# Reading a nanobody interface, step by step

The target is the 4-vinyl reductase 4VR domain-containing protein from Planctomycetota bacterium.

Target sequence: MFKAFKATSSEVEVDGRTVLAVTSGILVADVARELLESVGMVDIKPDGWYVQQMWLDAYRRIHDYLGADTLYSIGRRIPYSAQFPDEKMFDVPSALESIDVAYHMAHRGGEIGHYKYVEAGFDHYEIHCDNPYANEFDLGIIVSLVERFRGRLQFDVRYKQAAANPDEDNACVVEIVRV

Starting nanobody, numbered sequentially along its chain: QVQLVESGGGLVQAGDSLRLSCAASGRTSGTLAAGWFRQALGKEREFVAVINLFEGDTYYTDSVKGRFTISRDNAKNTVYLQMNSLKPEDTAVYYCARSNSFNLRVLQSPEAYNYWGQGTQVTVSS

The predicted pose of the binder on its target:
Amino acid sequence: MFKAFKATSSEVEVDGRTVLAVTSGILVADVARELLESVGMVDIKPDGWYVQQMWLDAYRRIHDYLGADTLYSIGRRIPYSAQFPDEKMFDVPSALESIDVAYHMAHRGGEIGHYKYVEAGFDHYEIHCDNPYANEFDLGIIVSLVERFRGRLQFDVRYKQAAANPDEDNACVVEIVRV
Amino acid sequence: QVQLVESGGGLVQAGDSLRLSCAASGRTSGTLAAGWFRQALGKEREFVAVINLFEGDTYYTDSVKGRFTISRDNAKNTVYLQMNSLKPEDTAVYYCARSNSFNLRVLQSPEAYNYWGQGTQVTVSS
């Protein structure tokens, strides 16, 4: 069980490719970068490692000053910025399965939670998110991958269960359903 | 729970404009889209417009395209429907709604919406 914006320890780190999703591809990148700098995150390199709690602190500031839709936008950039197992991603379910793999590739040093893939039925998938990142960021990642891999198929991406009190329990369930 | 309150309805003449507001309160996390529906006397509730609250994409029923504009102010948790060049056939009770989905095709159906306002009357005299 994870609380929003709280790392499990000061030893957990996030890779620079993930952090760099903030710097491009979103409308408010300049302001978001200033918020990163306000917590001491400067000169981010793709191959660098950064304290996760500092990243989560910046994330909270982005949420508070720019809104949850900005975290959603950053989430949509993650599959283009972070390392994913691209060779194993060829359709919606395989791309969805890859989120947890990419998540663990992007972090080190301690417990980080998960993005658990569940096949709930034919063309019916769930991602069970239990981690310290905003539910809107999680949604952005999922939407981005579904759009990239759906081909001609149409899917609805929606919350089956959103966190009622993220400061106490940040878990959510996102549902992906063929329409 | 999310509570939705519409305002801005009233009686106007054809050609006039009105702006409807839909203020949301309560726990609005997990609501991804906002829509406007309307119901004329003796008819079924029909889709008018929808906005994706995160991306700002919009979609309108054909009879209002070019005349109505849906917009949002996420800081105020408020969604608007600007209605220009009003016609007598726009007379209806207007309802705002919120959904945990933001697929615009799905959101043309009232069944896709989780929260509804009480409605506001718009009457357009000829």

Every structure and outcome here comes from computational prediction, with no laboratory measurement behind it.

## CDR1 and CDR2

What is the verdict on the binder mutation L32F? Very detrimental to predicted binding. The binder's L32, in CDR1, rests against target L139 and Y159, and with phenylalanine there the nanobody cannot be placed reliably. The aromatic ring may be too bulky for the space leucine fills.

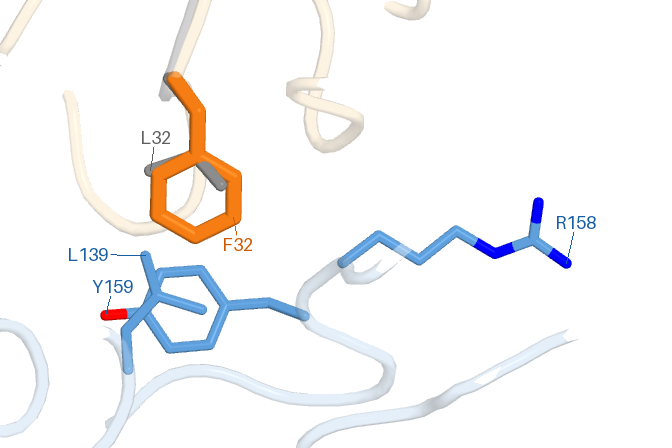
L32F overlaid on the earlier pose, with the old side chain gray, the new one orange, and target L139, R158 and Y159 blue. Throughout, dashed lines are the polar contacts of just the one model drawn; the description keeps to bonds found in a majority of the models.

Is binding up, down or flat after L32G with E55Q? Far down, in the prediction. Glycine removes the side chain that meets target L139 and Y159. In CDR2, glutamine removes the charge of E55, which forms a salt bridge with target R76 and a hydrogen bond with target Y72. No convincing complex emerges, and either mutation could be responsible.

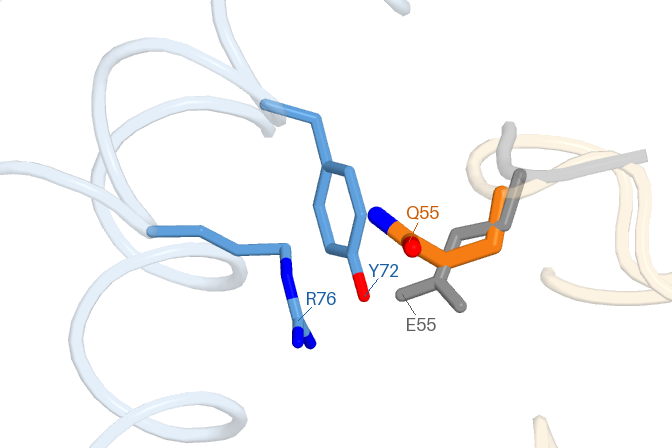
E55Q beside target Y72 and R76.

## CDR3, the target strand and the neighboring loops

Does N100S with N114D hurt or help? It hurts predicted binding. The binder's S100 keeps the backbone pairing with target Y159 but lacks the hydrogen bond that asparagine's side chain makes there. Binder position 114 has no lasting target contact either way, though it gains a charge. The two effects cannot be separated.

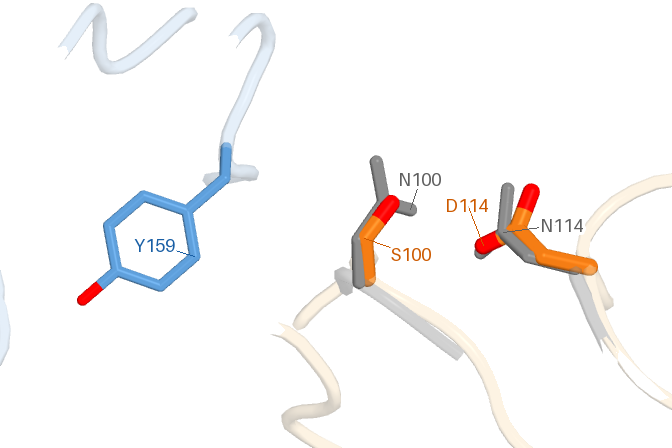
N100S and N114D with target Y159.

Does F102W make the nanobody bind better? Yes, predicted binding goes up, and this becomes the running best. The binder's F102 lies against target Y72, L139 and V143. Tryptophan trades L139 for V157, and its backbone forms hydrogen bonds with target D156 and V157. The backbone of binder N103 also gains a bond to target D156. The larger ring plausibly seats CDR3 where it pairs better with the target strand.

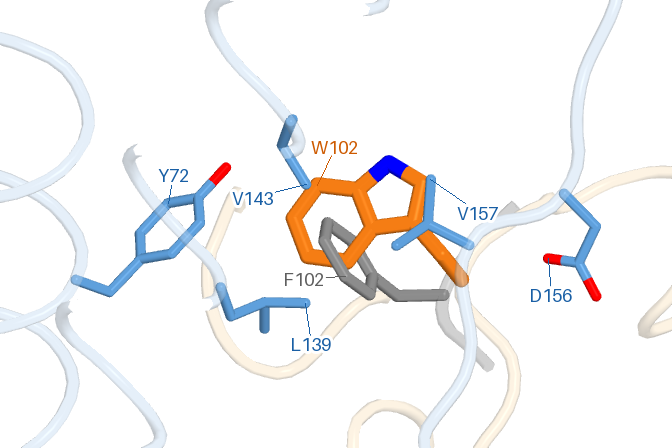
F102W among target Y72, L139, V143, D156 and V157.

Would G30S with N100Y give the target a stronger partner than the running best? No, a much weaker one is predicted. The binder's G30 only grazes target Y159 and A162, whereas serine settles against Y159. Binder Y100 also leans on that target tyrosine, keeping the backbone pairing but losing asparagine's side-chain bond. These modest changes do not explain so large a drop.

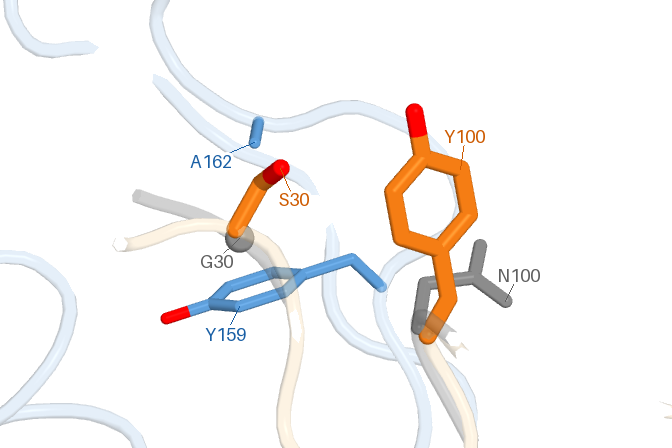
N100Y and G30S near target Y159 and A162.

True or false: a variant with N100L and W102L binds about as well as the running best? False, it is predicted to bind worse. Binder L100 exchanges a side-chain hydrogen bond for packing against target Y159. Binder L102 keeps its backbone pairing with target V157 but loses the D156 bond and the packing against Y72, V143 and V157. Leucine may be too small for this surface, although the paired mutation leaves that uncertain.

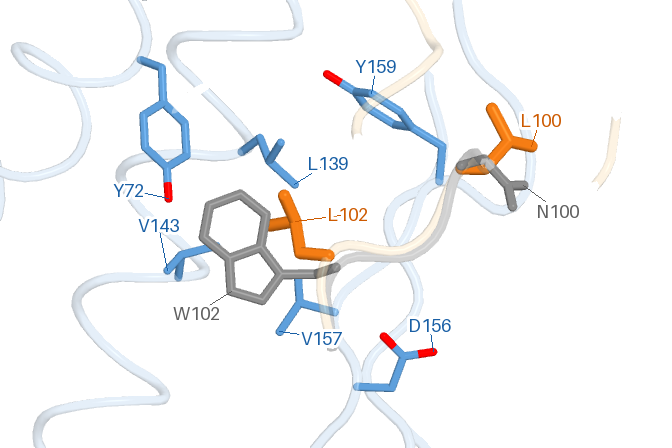
W102L and N100L with target Y72, V143, D156, V157 and Y159.

What is the verdict on G30S with D57S? Strongly detrimental, as computed. Here the binder's S30 merely brushes target Y159 and A162, as glycine does, and binder position 57 holds no stable contact before or after. The contacts leave this result unexplained.

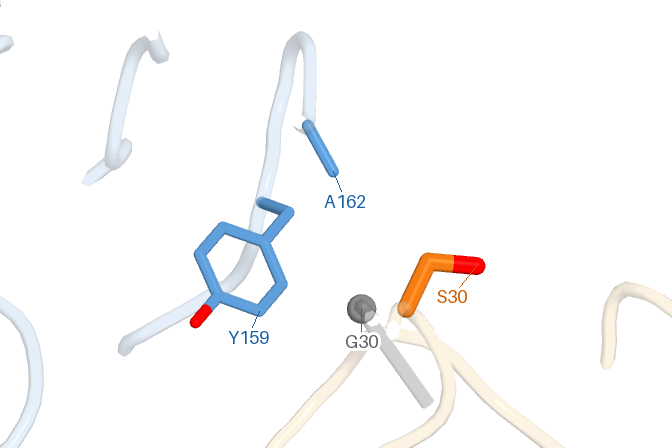
G30S near target Y159 and A162.

Up, down or flat after N52R with N100Y? Predicted binding is up, and both mutations join F102W in the running best. Binder position 52 makes no persistent target contact with either side chain, while Y100 gives up asparagine's bonds to target Y159 and only skims V157 and R158.

Elsewhere, binder F54 gains target A68, and binder N103 gains a hydrogen bond to target Q154 and packing against F155. Binder E55 loses both its salt bridge to target R76 and its closeness to the like-charged E147, and binder V106 leaves target D156. The loops seem to resettle, but neither mutation can take sole credit.

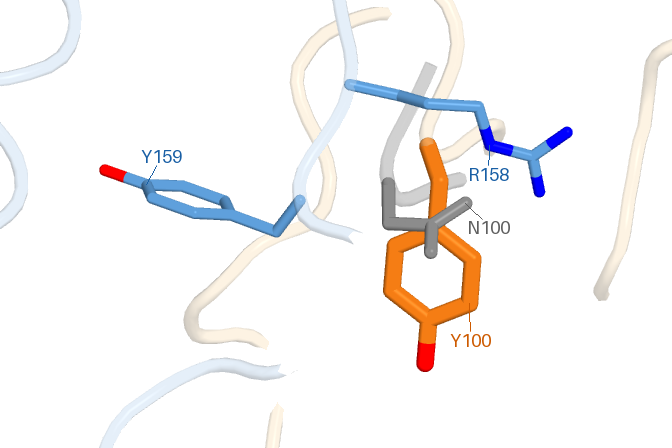
N100Y beside target R158 and Y159.

## The helical face around target Y72 and L139

Does L32T with E55Y help or hurt? It hurts predicted binding badly, leaving no dependable binding geometry. In the running best, binder L32 touches target L139, while binder E55 packs and hydrogen-bonds with target Y72. Threonine may be too short and polar for the first site, or tyrosine too large for the second.

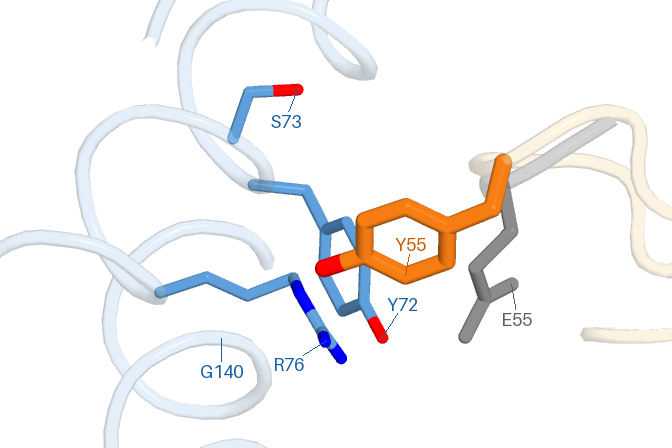
E55Y overlaid on the earlier pose, near target Y72, S73, R76 and G140.

Do F54R and W102K together improve binding? No, it is predicted to be far worse, and the nanobody's placement becomes uncertain. The binder's F54 had covered target A68, D69, Y72, E136 and L139, and its W102 had covered target V143, E147 and V157. Despite the acidic residues nearby, flexible positive side chains appear to be poor substitutes for this pair of rings.

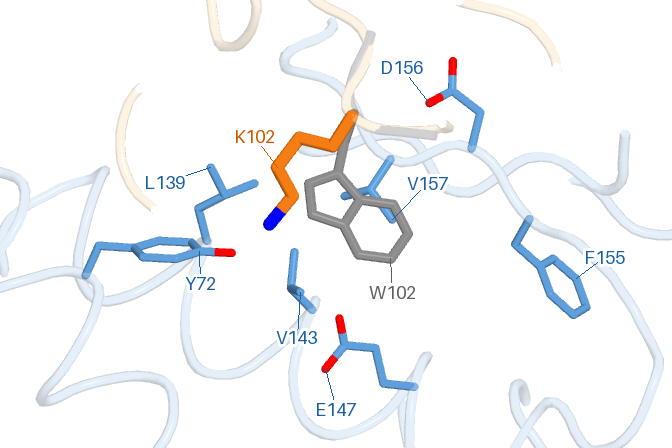
W102K overlaid on the earlier pose, among target V143, E147, D156 and V157.

Would R52I with F54N give the target a stronger partner? No, the modelled partner is far weaker and has no well-defined position. Binder R52 has no steady target contact to lose, whereas small, polar asparagine replaces a ring lying across two target helices. Losing that ring is the likelier cause, though this step does not isolate it.

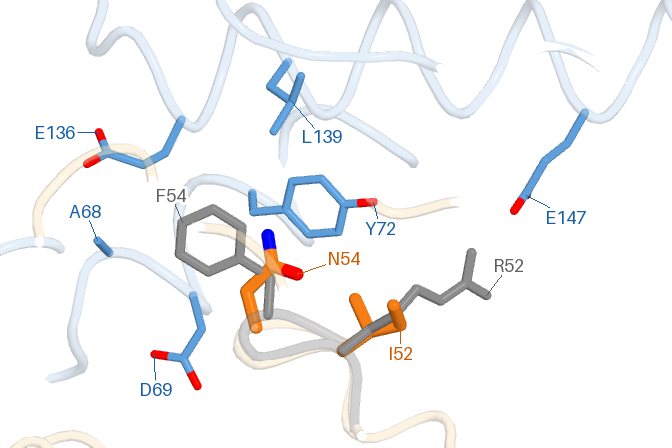
F54N and R52I overlaid on the earlier pose, with target A68, D69, Y72, E136 and L139.

## The edge around target Q154

True or false: N103Y leaves binding about the same? False, the variant is predicted to bind worse. Tyrosine keeps the hydrogen bonds to target Q154 and D156 and adds packing against Q154 and V179. However, it loses asparagine's packing against target F155 and the bond to that residue's backbone. Binder R105 also leaves target Q154, while binder R72 gains a salt bridge to target D69. The small amide probably suits the strand better than a ring does.

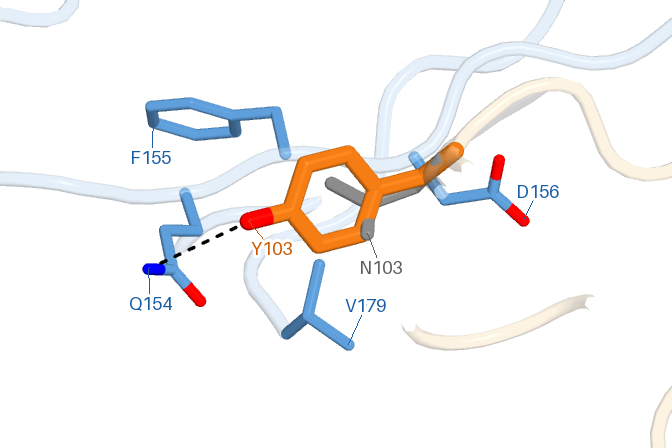
N103Y among target Q154, F155, D156 and V179.

What is the verdict on R105Q? Neutral for predicted binding, so the running best stays. The binder's arginine rests on target Q154, which glutamine hardly reaches, and the bridge from binder R72 to target D69 appears again. The lost contact may matter little, or the bridge may offset it.

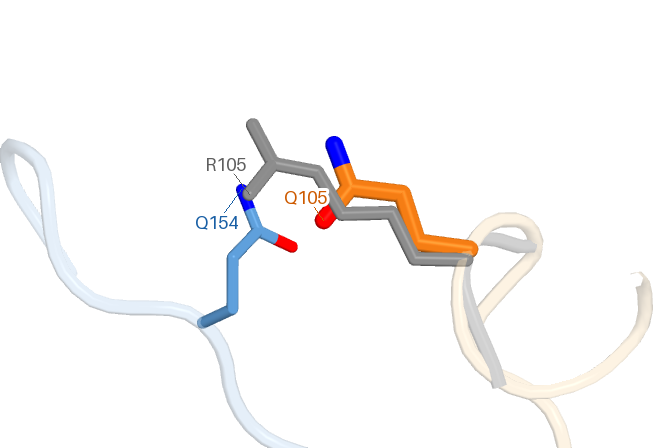
R105Q beside target Q154.

## CDR1 and its neighbors, from target loop to helices

Is binding up, down or flat after R27T? Flat, as modelled, and the mutation is not kept. Binder R27 hydrogen-bonds to the backbone of target A164, while threonine makes no lasting contact. That bond seems dispensable, although binder R72 again picks up target D69 and could compensate.

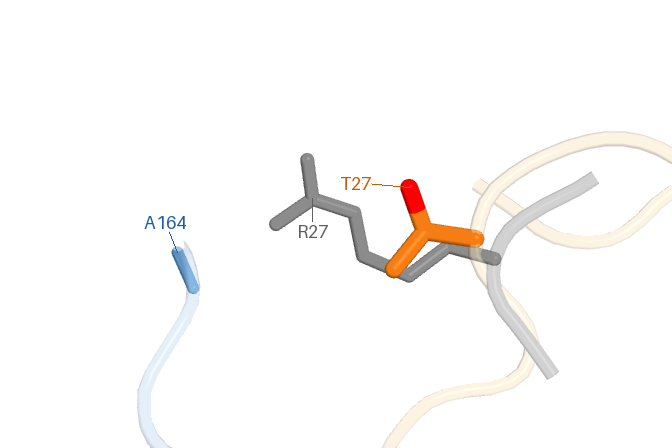
R27T near target A164.

Does G30S with L53W hurt or help? It helps predicted binding, and both mutations enter the running best. Where glycine only grazes target Y159, binder S30 presses against it and hydrogen-bonds to the backbone of target A163. Binder R27 gains packing against target A163 and N165, and binder Y100 pairs its backbone with target Y159.

Neither leucine nor tryptophan at binder position 53 steadily touches the target, so any contribution there is probably indirect. Since G30S also appears in two much poorer variants, its value seems to depend on the surrounding sequence.

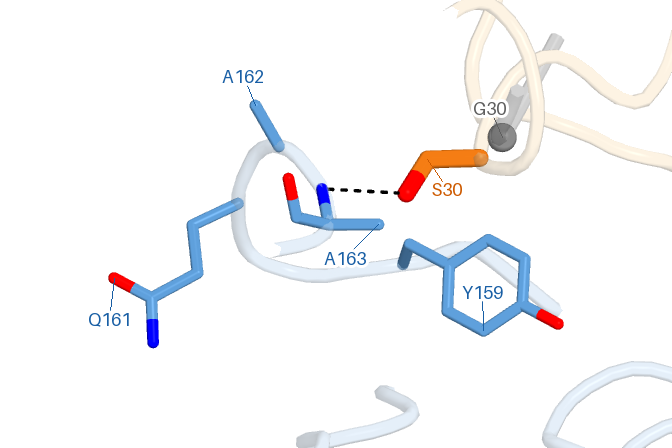
G30S with target Y159, Q161, A162 and A163.

Does L32R with S101N make the nanobody bind better? No, computed binding is far worse, with no trustworthy arrangement of the complex. Arginine brings charge and length to the spot where binder L32 meets target L139 and Y159, likely a poor match. Asparagine may also disturb the hydrogen bond from binder S101 to target D156.

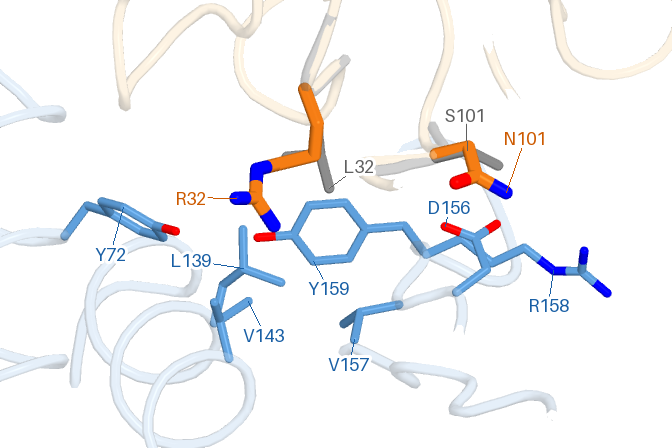
L32R and S101N overlaid on the earlier pose, with target L139, D156, R158 and Y159.

Would L32Y with F54E give the target a stronger partner than the running best? No, a far weaker one is expected, and it cannot be positioned with confidence. Tyrosine may crowd target L139 and Y159, where leucine fits. Glutamate replaces an aromatic ring with a negative charge near target D69 and E136, which could repel it.

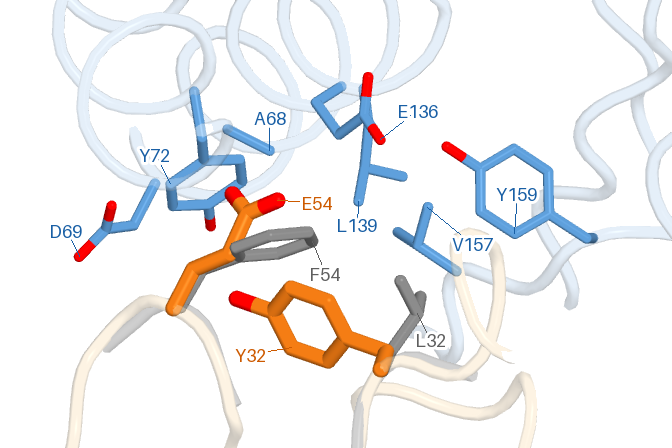
L32Y and F54E overlaid on the earlier pose, with target D69, Y72, E136, L139 and Y159.

## The whole interface

The best design overall carries G30S, N52R, L53W, N100Y and F102W. It is predicted to bind far better than the starting nanobody, and its interface is modelled with confidence.

Final sequence: QVQLVESGGGLVQAGDSLRLSCAASGRTSSTLAAGWFRQALGKEREFVAVIRWFEGDTYYTDSVKGRFTISRDNAKNTVYLQMNSLKPEDTAVYYCARSYSWNLRVLQSPEAYNYWGQGTQVTVSS

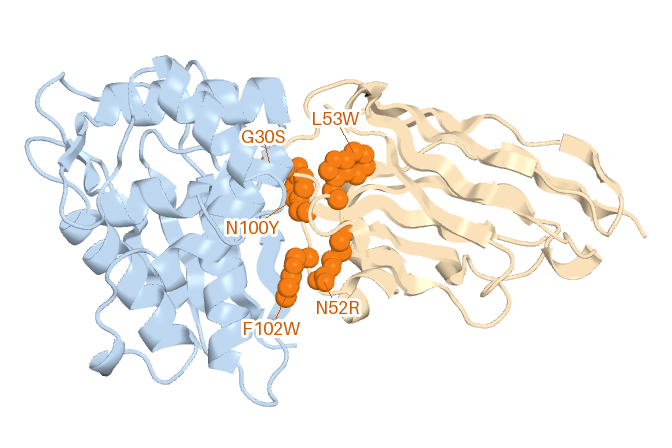
The final complex, with the target pale blue, the binder pale orange, and side chains that differ from the start as orange spheres.

The predictions favor a hydrophobic center built from binder positions 32, 54 and 102: leucine against target L139 and Y159, phenylalanine across the helices, and tryptophan against target V143, E147 and V157. Single mutations support the choices at 32 and 102, while the case for F54 rests on paired ones.

They also favor a CDR3 that hydrogen-bonds along the target strand from F155 to Y159, using its backbone and the small polar side chains of S101 and N103. Binder S30 and Y100 extend the interface onto the adjoining target loop, but their gains come only alongside W53 and R52, respectively. Binder positions 27 and 105 each tolerate a smaller, uncharged residue.

The predictions argue against changing the size or polarity of binder L32, putting polar or charged residues at 54, giving up the ring at 102, or placing a bulky ring at 103.